# Antibody Fv substitutions against an Rrf2 family regulator

The target was an Rrf2 family transcriptional regulator from unclassified Acidobacteriota.

Target sequence: MQLTKGVEYGIEGILYLARRDDGHPAMIRDISRATAIPETFLSKIFQRLATKGLIRSRRGFRGGFRLARPAERITLREIVEALQGPIEFHRCLDHLRARGRQHRCHVKRVFRKVQRKVASILEQTTLEDILQATL

Starting Fv, numbered sequentially along each chain: VH: QVQLLQSGAELVRPGASVTLSCKASGYTFERRSMHWVKQTPVRGLDWIGAFVPFLDKAASNQKVKGRAILTADKSSSTAYMELRSLTSEDSAVYYCTRLDTVRPLDVWGTGTTVTVSS VL: DVLMTQTPLSLPVSLGGQASISCRSSQSLLDRYGVTYLEWYLQKPGQSPKLLIYKVSKRASGVPDRFSGSGSGTDFTLKISRVETEDLGVYYCFQRLGGILTFGGGTKLEIK

All structures and binding effects described here are computed predictions, not experimental measurements.

## Trial 1

Light-chain Y37D/G98E replaced residues that only grazed target R19 and L135, respectively. The pair was predicted to enhance binding and became the working design. Light-chain D37 and D31 both formed salt bridges with R19, while E98 merely brushed target T134. Charge pairing around R19 was the likelier source of the gain.

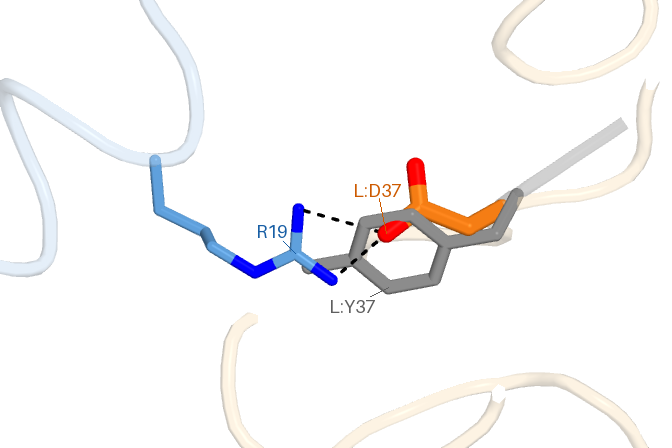
Light-chain Y37D beside target R19, with the old side chain gray, the new one orange and target residues blue. Throughout, dashed lines are the polar contacts of just the one model drawn; only those that persist from model to model count as bonds in the text.

## Trial 2

Heavy-chain L55K and light-chain D37N changed a leucine resting on target A133 and the aspartate paired with R19. The variant was expected to bind less avidly than the working design. K55 added a hydrogen bond to the A133 backbone, but neutral N37 made no stable contact, and the lost salt bridge may have mattered more.

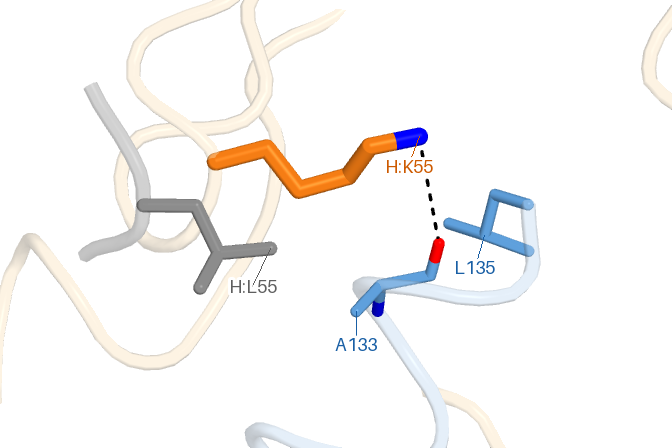
Heavy-chain L55K with target A133 and L135.

## Trial 3

Heavy-chain R32S accompanied light-chain G34D/G99F. R32 had paired with target E72 and E128, the G34 backbone had hydrogen-bonded to R20, and G99 had skimmed T134 and L135. The prediction marked this as a much worse binder. No reliable pose emerged; lost charge pairing or crowding at either former glycine could have contributed.

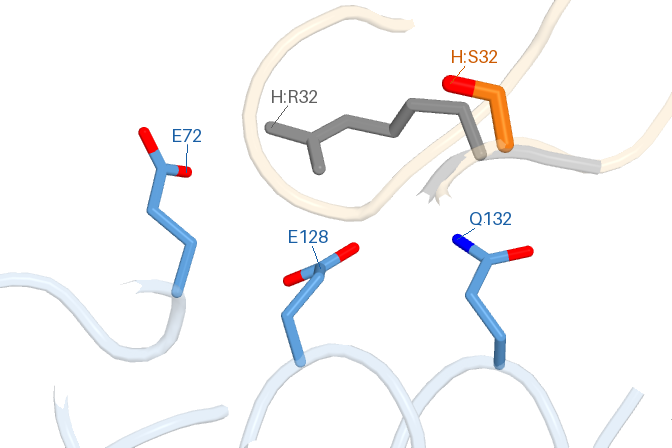
Heavy-chain R32S with target E72, E128 and Q132.

## Trial 4

Light-chain Y33R/E98Q removed a peripheral glutamate and a tyrosine that lay against target Y16 and R19 and hydrogen-bonded to E12 and R20. Predicted binding fell sharply. The complex could not be modelled confidently, although an arginine beside target R19 and R20 would plausibly be repelled.

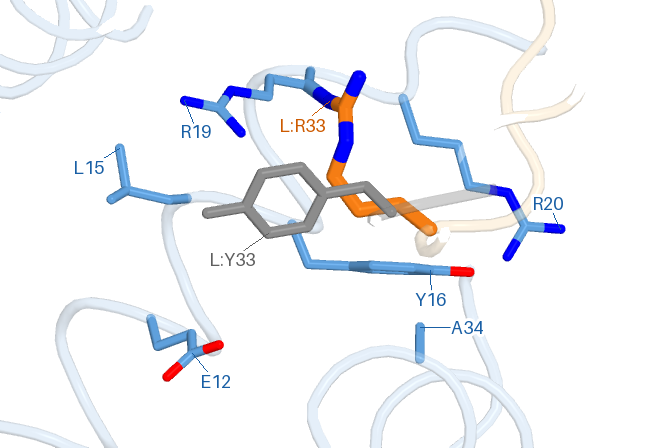
Light-chain Y33R with target E12, Y16, R19 and R20.

## Trial 5

Heavy-chain S33T and light-chain G34E/D37G altered residues bonded to target Q132, R20 and R19, respectively. The model had this variant binding less avidly than the working design. T33 kept the Q132 hydrogen bonds and E34 gained a salt bridge with target R33, but G37 hardly reached R19. The new charge pair apparently did not compensate.

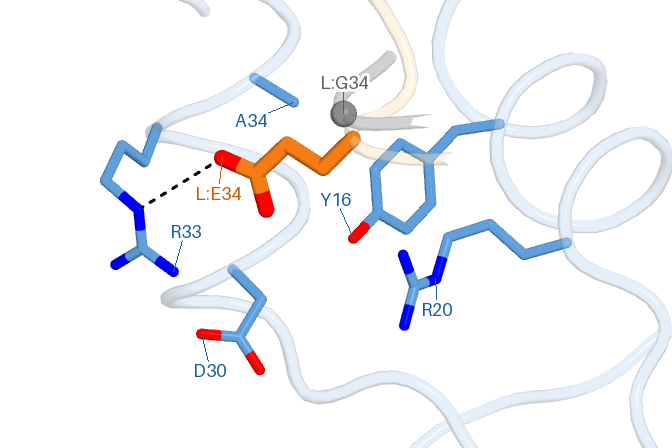
Light-chain G34E with target R20, R33 and A34.

## Trial 6

Heavy-chain V52F enlarged a residue packed against target L135, while light-chain G34R/D37Y changed the contacts with R20 and R19. This was predicted to be a far poorer binder. F52 still met L135 and Y37 hydrogen-bonded to the R19 backbone, but the salt bridge was gone. Trading negative for positive charge near two target arginines was probably unfavorable.

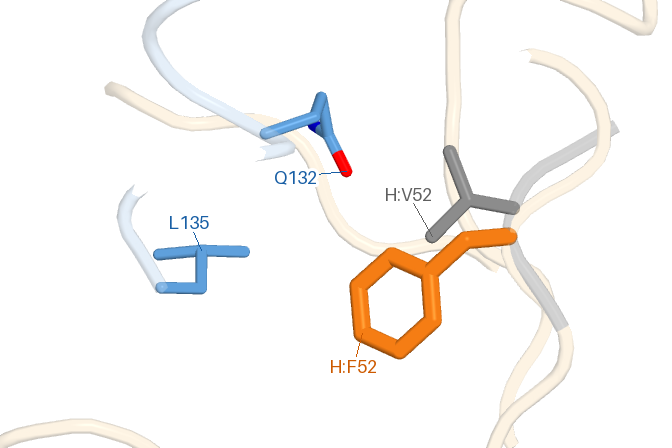
Heavy-chain V52F with target Q132 and L135.

## Trial 7

Heavy-chain R31I/S33R was combined with light-chain K58Q. R31 had bonded to target D129 and the Q124 backbone, S33 to Q132, and K58 had touched D22. A large loss of binding was predicted, with no dependable pose. Isoleucine could not pair with D129, and arginine may have been too bulky beside Q132.

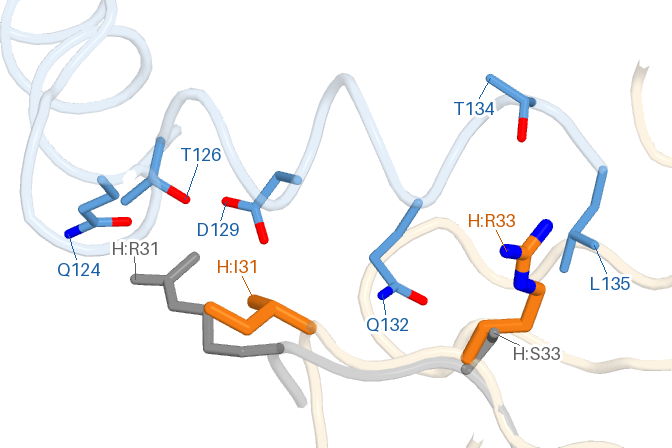
Heavy-chain R31I/S33R laid onto the earlier design's pose, near target Q124, D129 and Q132.

## Trial 8

Heavy-chain A50W/L99E came with light-chain D37Y. A50 had grazed target L135, the L99 backbone had bonded to Q132, and D37 had paired with R19. Expected avidity was far below that of the working design. Without a credible pose the cause remained uncertain, though bulk and charge near L135 may have compounded the loss of D37.

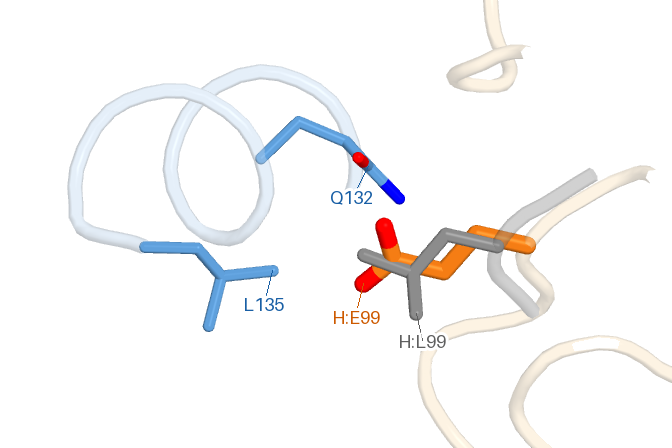
Heavy-chain L99E with target Q132 and L135.

## Trial 9

Heavy-chain V52S/F54I changed two CDR-H2 residues, the first packed against target L135 and the second against T125 and D129. The model indicated a poorer binder. S52 still touched L135, but I54 lost T125, and heavy-chain S33 lost a hydrogen bond to Q132. The smaller side chains probably covered this surface less well.

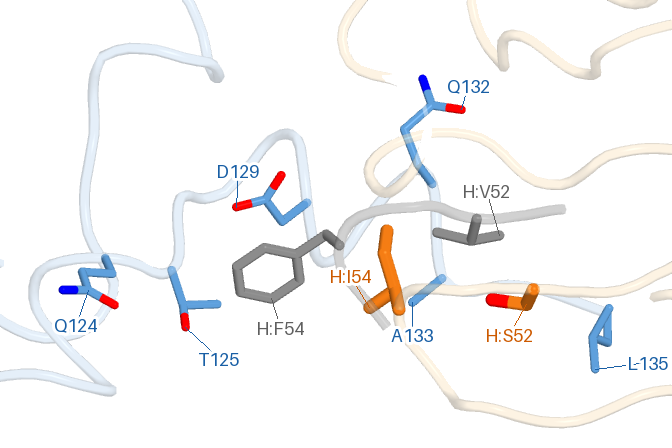
Heavy-chain V52S/F54I with target T125, D129 and L135.

## Trial 10

Heavy-chain S33T and light-chain R32N replaced the serine bonded to target Q132 and an arginine paired with E12. Binding was predicted to weaken. T33 made only a hydrogen bond to the Q132 backbone, and N32 left E12 for a slight contact with A34. Either change could have been responsible.

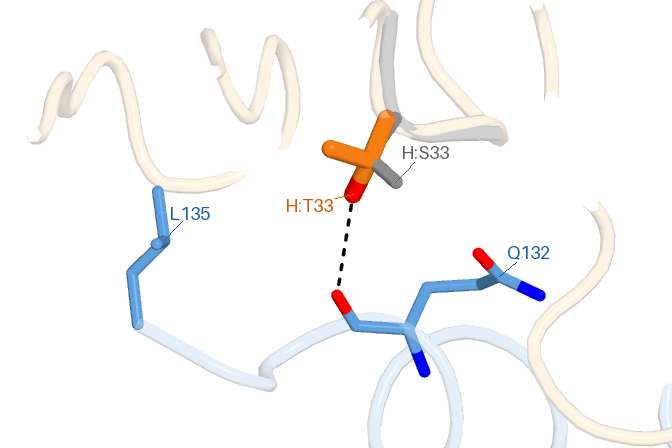
Heavy-chain S33T with target Q132 and L135.

## Trial 11

Heavy-chain R31K/V102R was joined by light-chain R32K. The original arginines had paired with target D129 and E12, respectively, whereas V102 had scarcely reached D21. The variant was expected to bind more avidly and became the working design.

R102 formed salt bridges with D21 and E128 and hydrogen-bonded to the A18 backbone. K31 retained D129, but light-chain K32 lost E12, and heavy-chain R32 shifted from E72 and E128 to Q132. Placing a CDR-H3 cation between two target acids probably helped, although V102R was not tested alone.

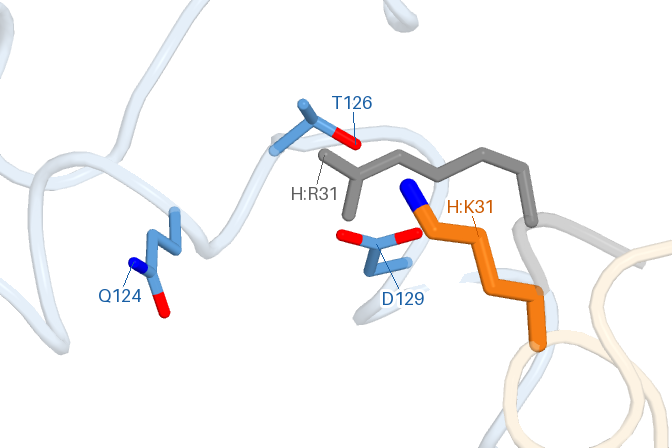
Heavy-chain R31K with target Q124, T126 and D129.

## Trial 12

Heavy-chain S33T was combined with light-chain Y33R/D37Y. S33 now only skimmed target Q132 and L135, Y33 contacted Y16, R19 and R20, and D37 paired with R19. The prediction was for a worse binder. T33 bonded to the Q132 and T134 backbones, but light-chain R33 sat near the like-charged R19, which lost its salt bridges with D31 and D37. The electrostatic mismatch probably dominated.

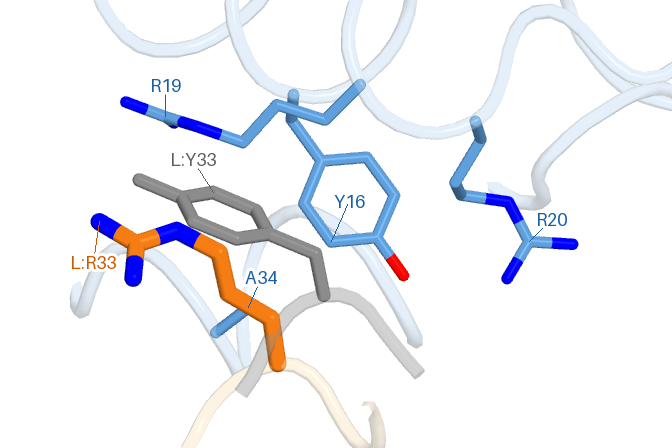
Light-chain Y33R with target Y16, R19, R20 and A34.

## Trial 13

Heavy-chain T101N and light-chain Y33F changed a threonine bonded to target Q132 and the tyrosine lying against Y16 and R19. Predicted binding was essentially unchanged, and the working design was retained. N101 kept a backbone bond to Q132 and reached the L131 and T134 backbones. F33 preserved the tyrosine's contacts, suggesting that the hydroxyl was dispensable.

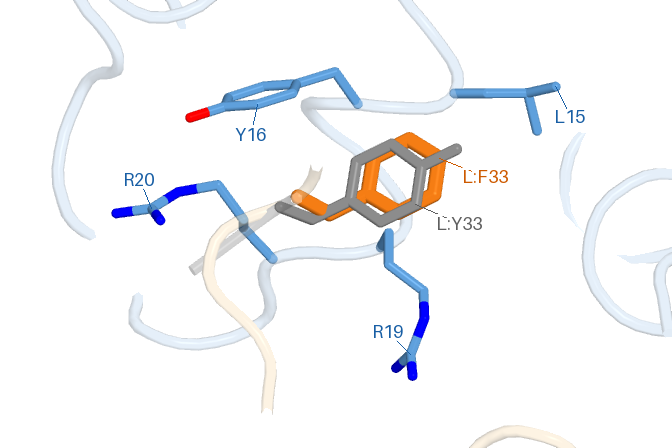
Light-chain Y33F with target L15, Y16, R19 and R20.

## Trial 14

Heavy-chain R102L and light-chain Y33L replaced the arginine bridging target D21 and E128 and the ring against Y16 and R19. The variant was expected to bind much less avidly. L102 merely touched D21, while L33 kept the packing but lost the backbone bond to R20. Heavy-chain R32 returned to E72, apparently without making up for the missing salt bridges.

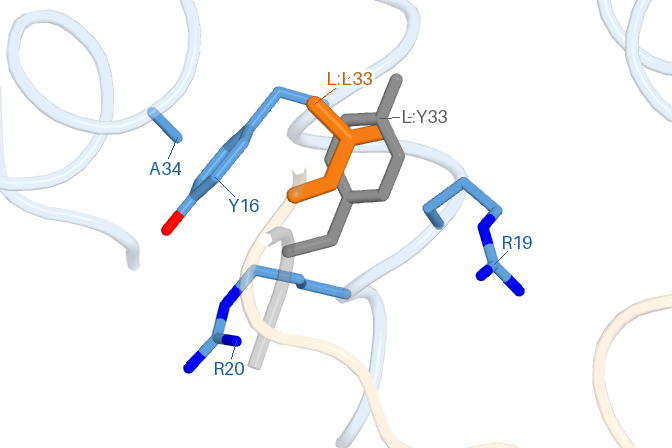
Light-chain Y33L with target Y16, R19, R20 and A34.

## Trial 15

Heavy-chain S33D/F54N altered a serine at the fringe of target Q132 and L135 and a ring covering T125, D129 and A133. The model pointed to a far worse binder. D33 hydrogen-bonded to T134, but N54 made no lasting contact, and heavy-chain A50, V52 and L55 lost packing against L135 or A133. This patch likely needed nonpolar cover.

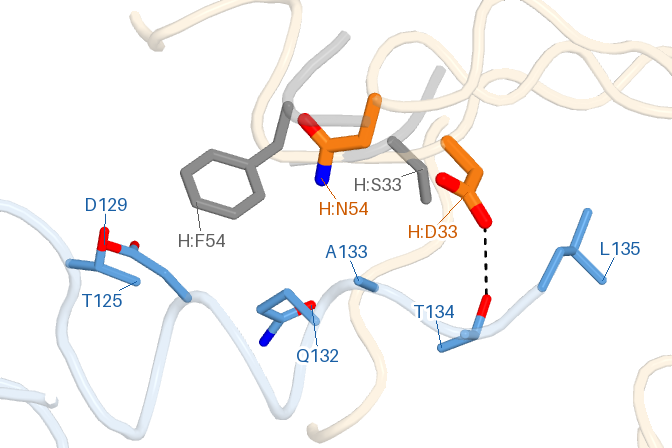
Heavy-chain S33D/F54N with target T125, D129, A133 and T134.

## Trial 16

Heavy-chain K57Y/T101R replaced a lysine with no stable target contact and the threonine bonded to Q132. The pair was predicted to enhance binding and was carried forward. R101 kept the backbone bond to Q132, packed along L131 and Q132, and formed salt bridges with D21 and E128, while heavy-chain R102 gained E72. Because Y57 only brushed L135, the added arginine was the more plausible contributor.

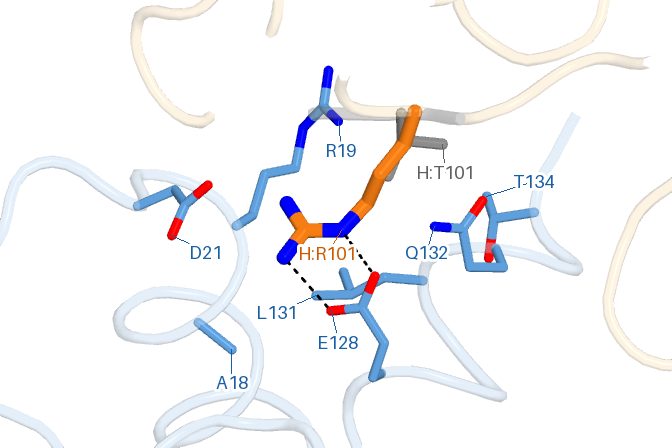
Heavy-chain T101R with target D21, E128, L131 and Q132.

## Trial 17

Heavy-chain R101Y and light-chain Y33F changed the arginine paired with target D21 and E128 and the tyrosine contacting Y16, R19 and R20. Expected avidity was lower than that of the working design. Y101 hydrogen-bonded to R19 and packed broadly but could form neither salt bridge, and F33 lost the backbone bond to R20. Since Y33F had appeared tolerated in trial 13, the lost charge was the likelier cause.

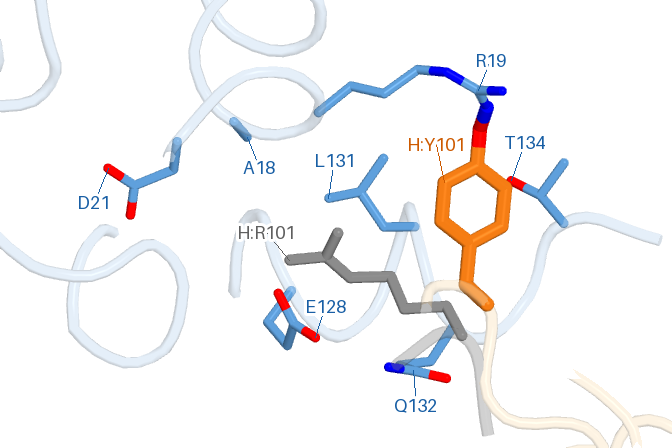
Heavy-chain R101Y with target R19, D21, E128 and Q132.

## Final design and target preferences

The best design came from trial 16 and carried heavy-chain R31K/K57Y/T101R/V102R and light-chain R32K/Y37D/G98E. It was predicted to bind far better than the starting Fv, with a confidently modelled interface.

Final sequence: VH: QVQLLQSGAELVRPGASVTLSCKASGYTFEKRSMHWVKQTPVRGLDWIGAFVPFLDYAASNQKVKGRAILTADKSSSTAYMELRSLTSEDSAVYYCTRLDRRRPLDVWGTGTTVTVSS VL: DVLMTQTPLSLPVSLGGQASISCRSSQSLLDKYGVTDLEWYLQKPGQSPKLLIYKVSKRASGVPDRFSGSGSGTDFTLKISRVETEDLGVYYCFQRLEGILTFGGGTKLEIK

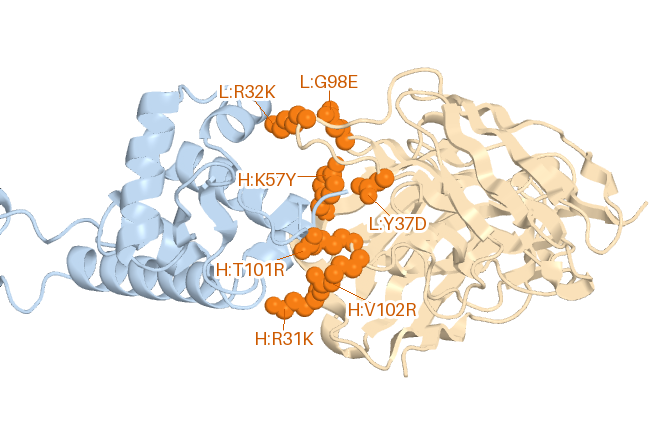
The final complex, with the target pale blue, the binder pale orange and side chains differing from the start as orange spheres.

The predictions favored charge complementarity, although no substitution was tested alone. Target D21, E72 and E128 were best met by arginines at heavy-chain 101 and 102. Cations at heavy-chain 31 and light-chain 32 paired with D129 and E12 in the final model. Target R19 called for acidic partners, supplied by light-chain D31 and D37; every variant that gave up D37 fared worse.

The model also favored an aromatic ring at light-chain 33 against target Y16 and R19, and nonpolar cover of T125, A133 and L135 by heavy-chain A50, V52, F54 and L55. Heavy-chain R32, D100 and the R101 backbone provided hydrogen bonds to Q132. The predictions argued against added cations at light-chain 33 or 34, polar replacements at heavy-chain 52 or 54, larger residues at heavy-chain 33, and removal of either CDR-H3 charge facing the acidic cluster.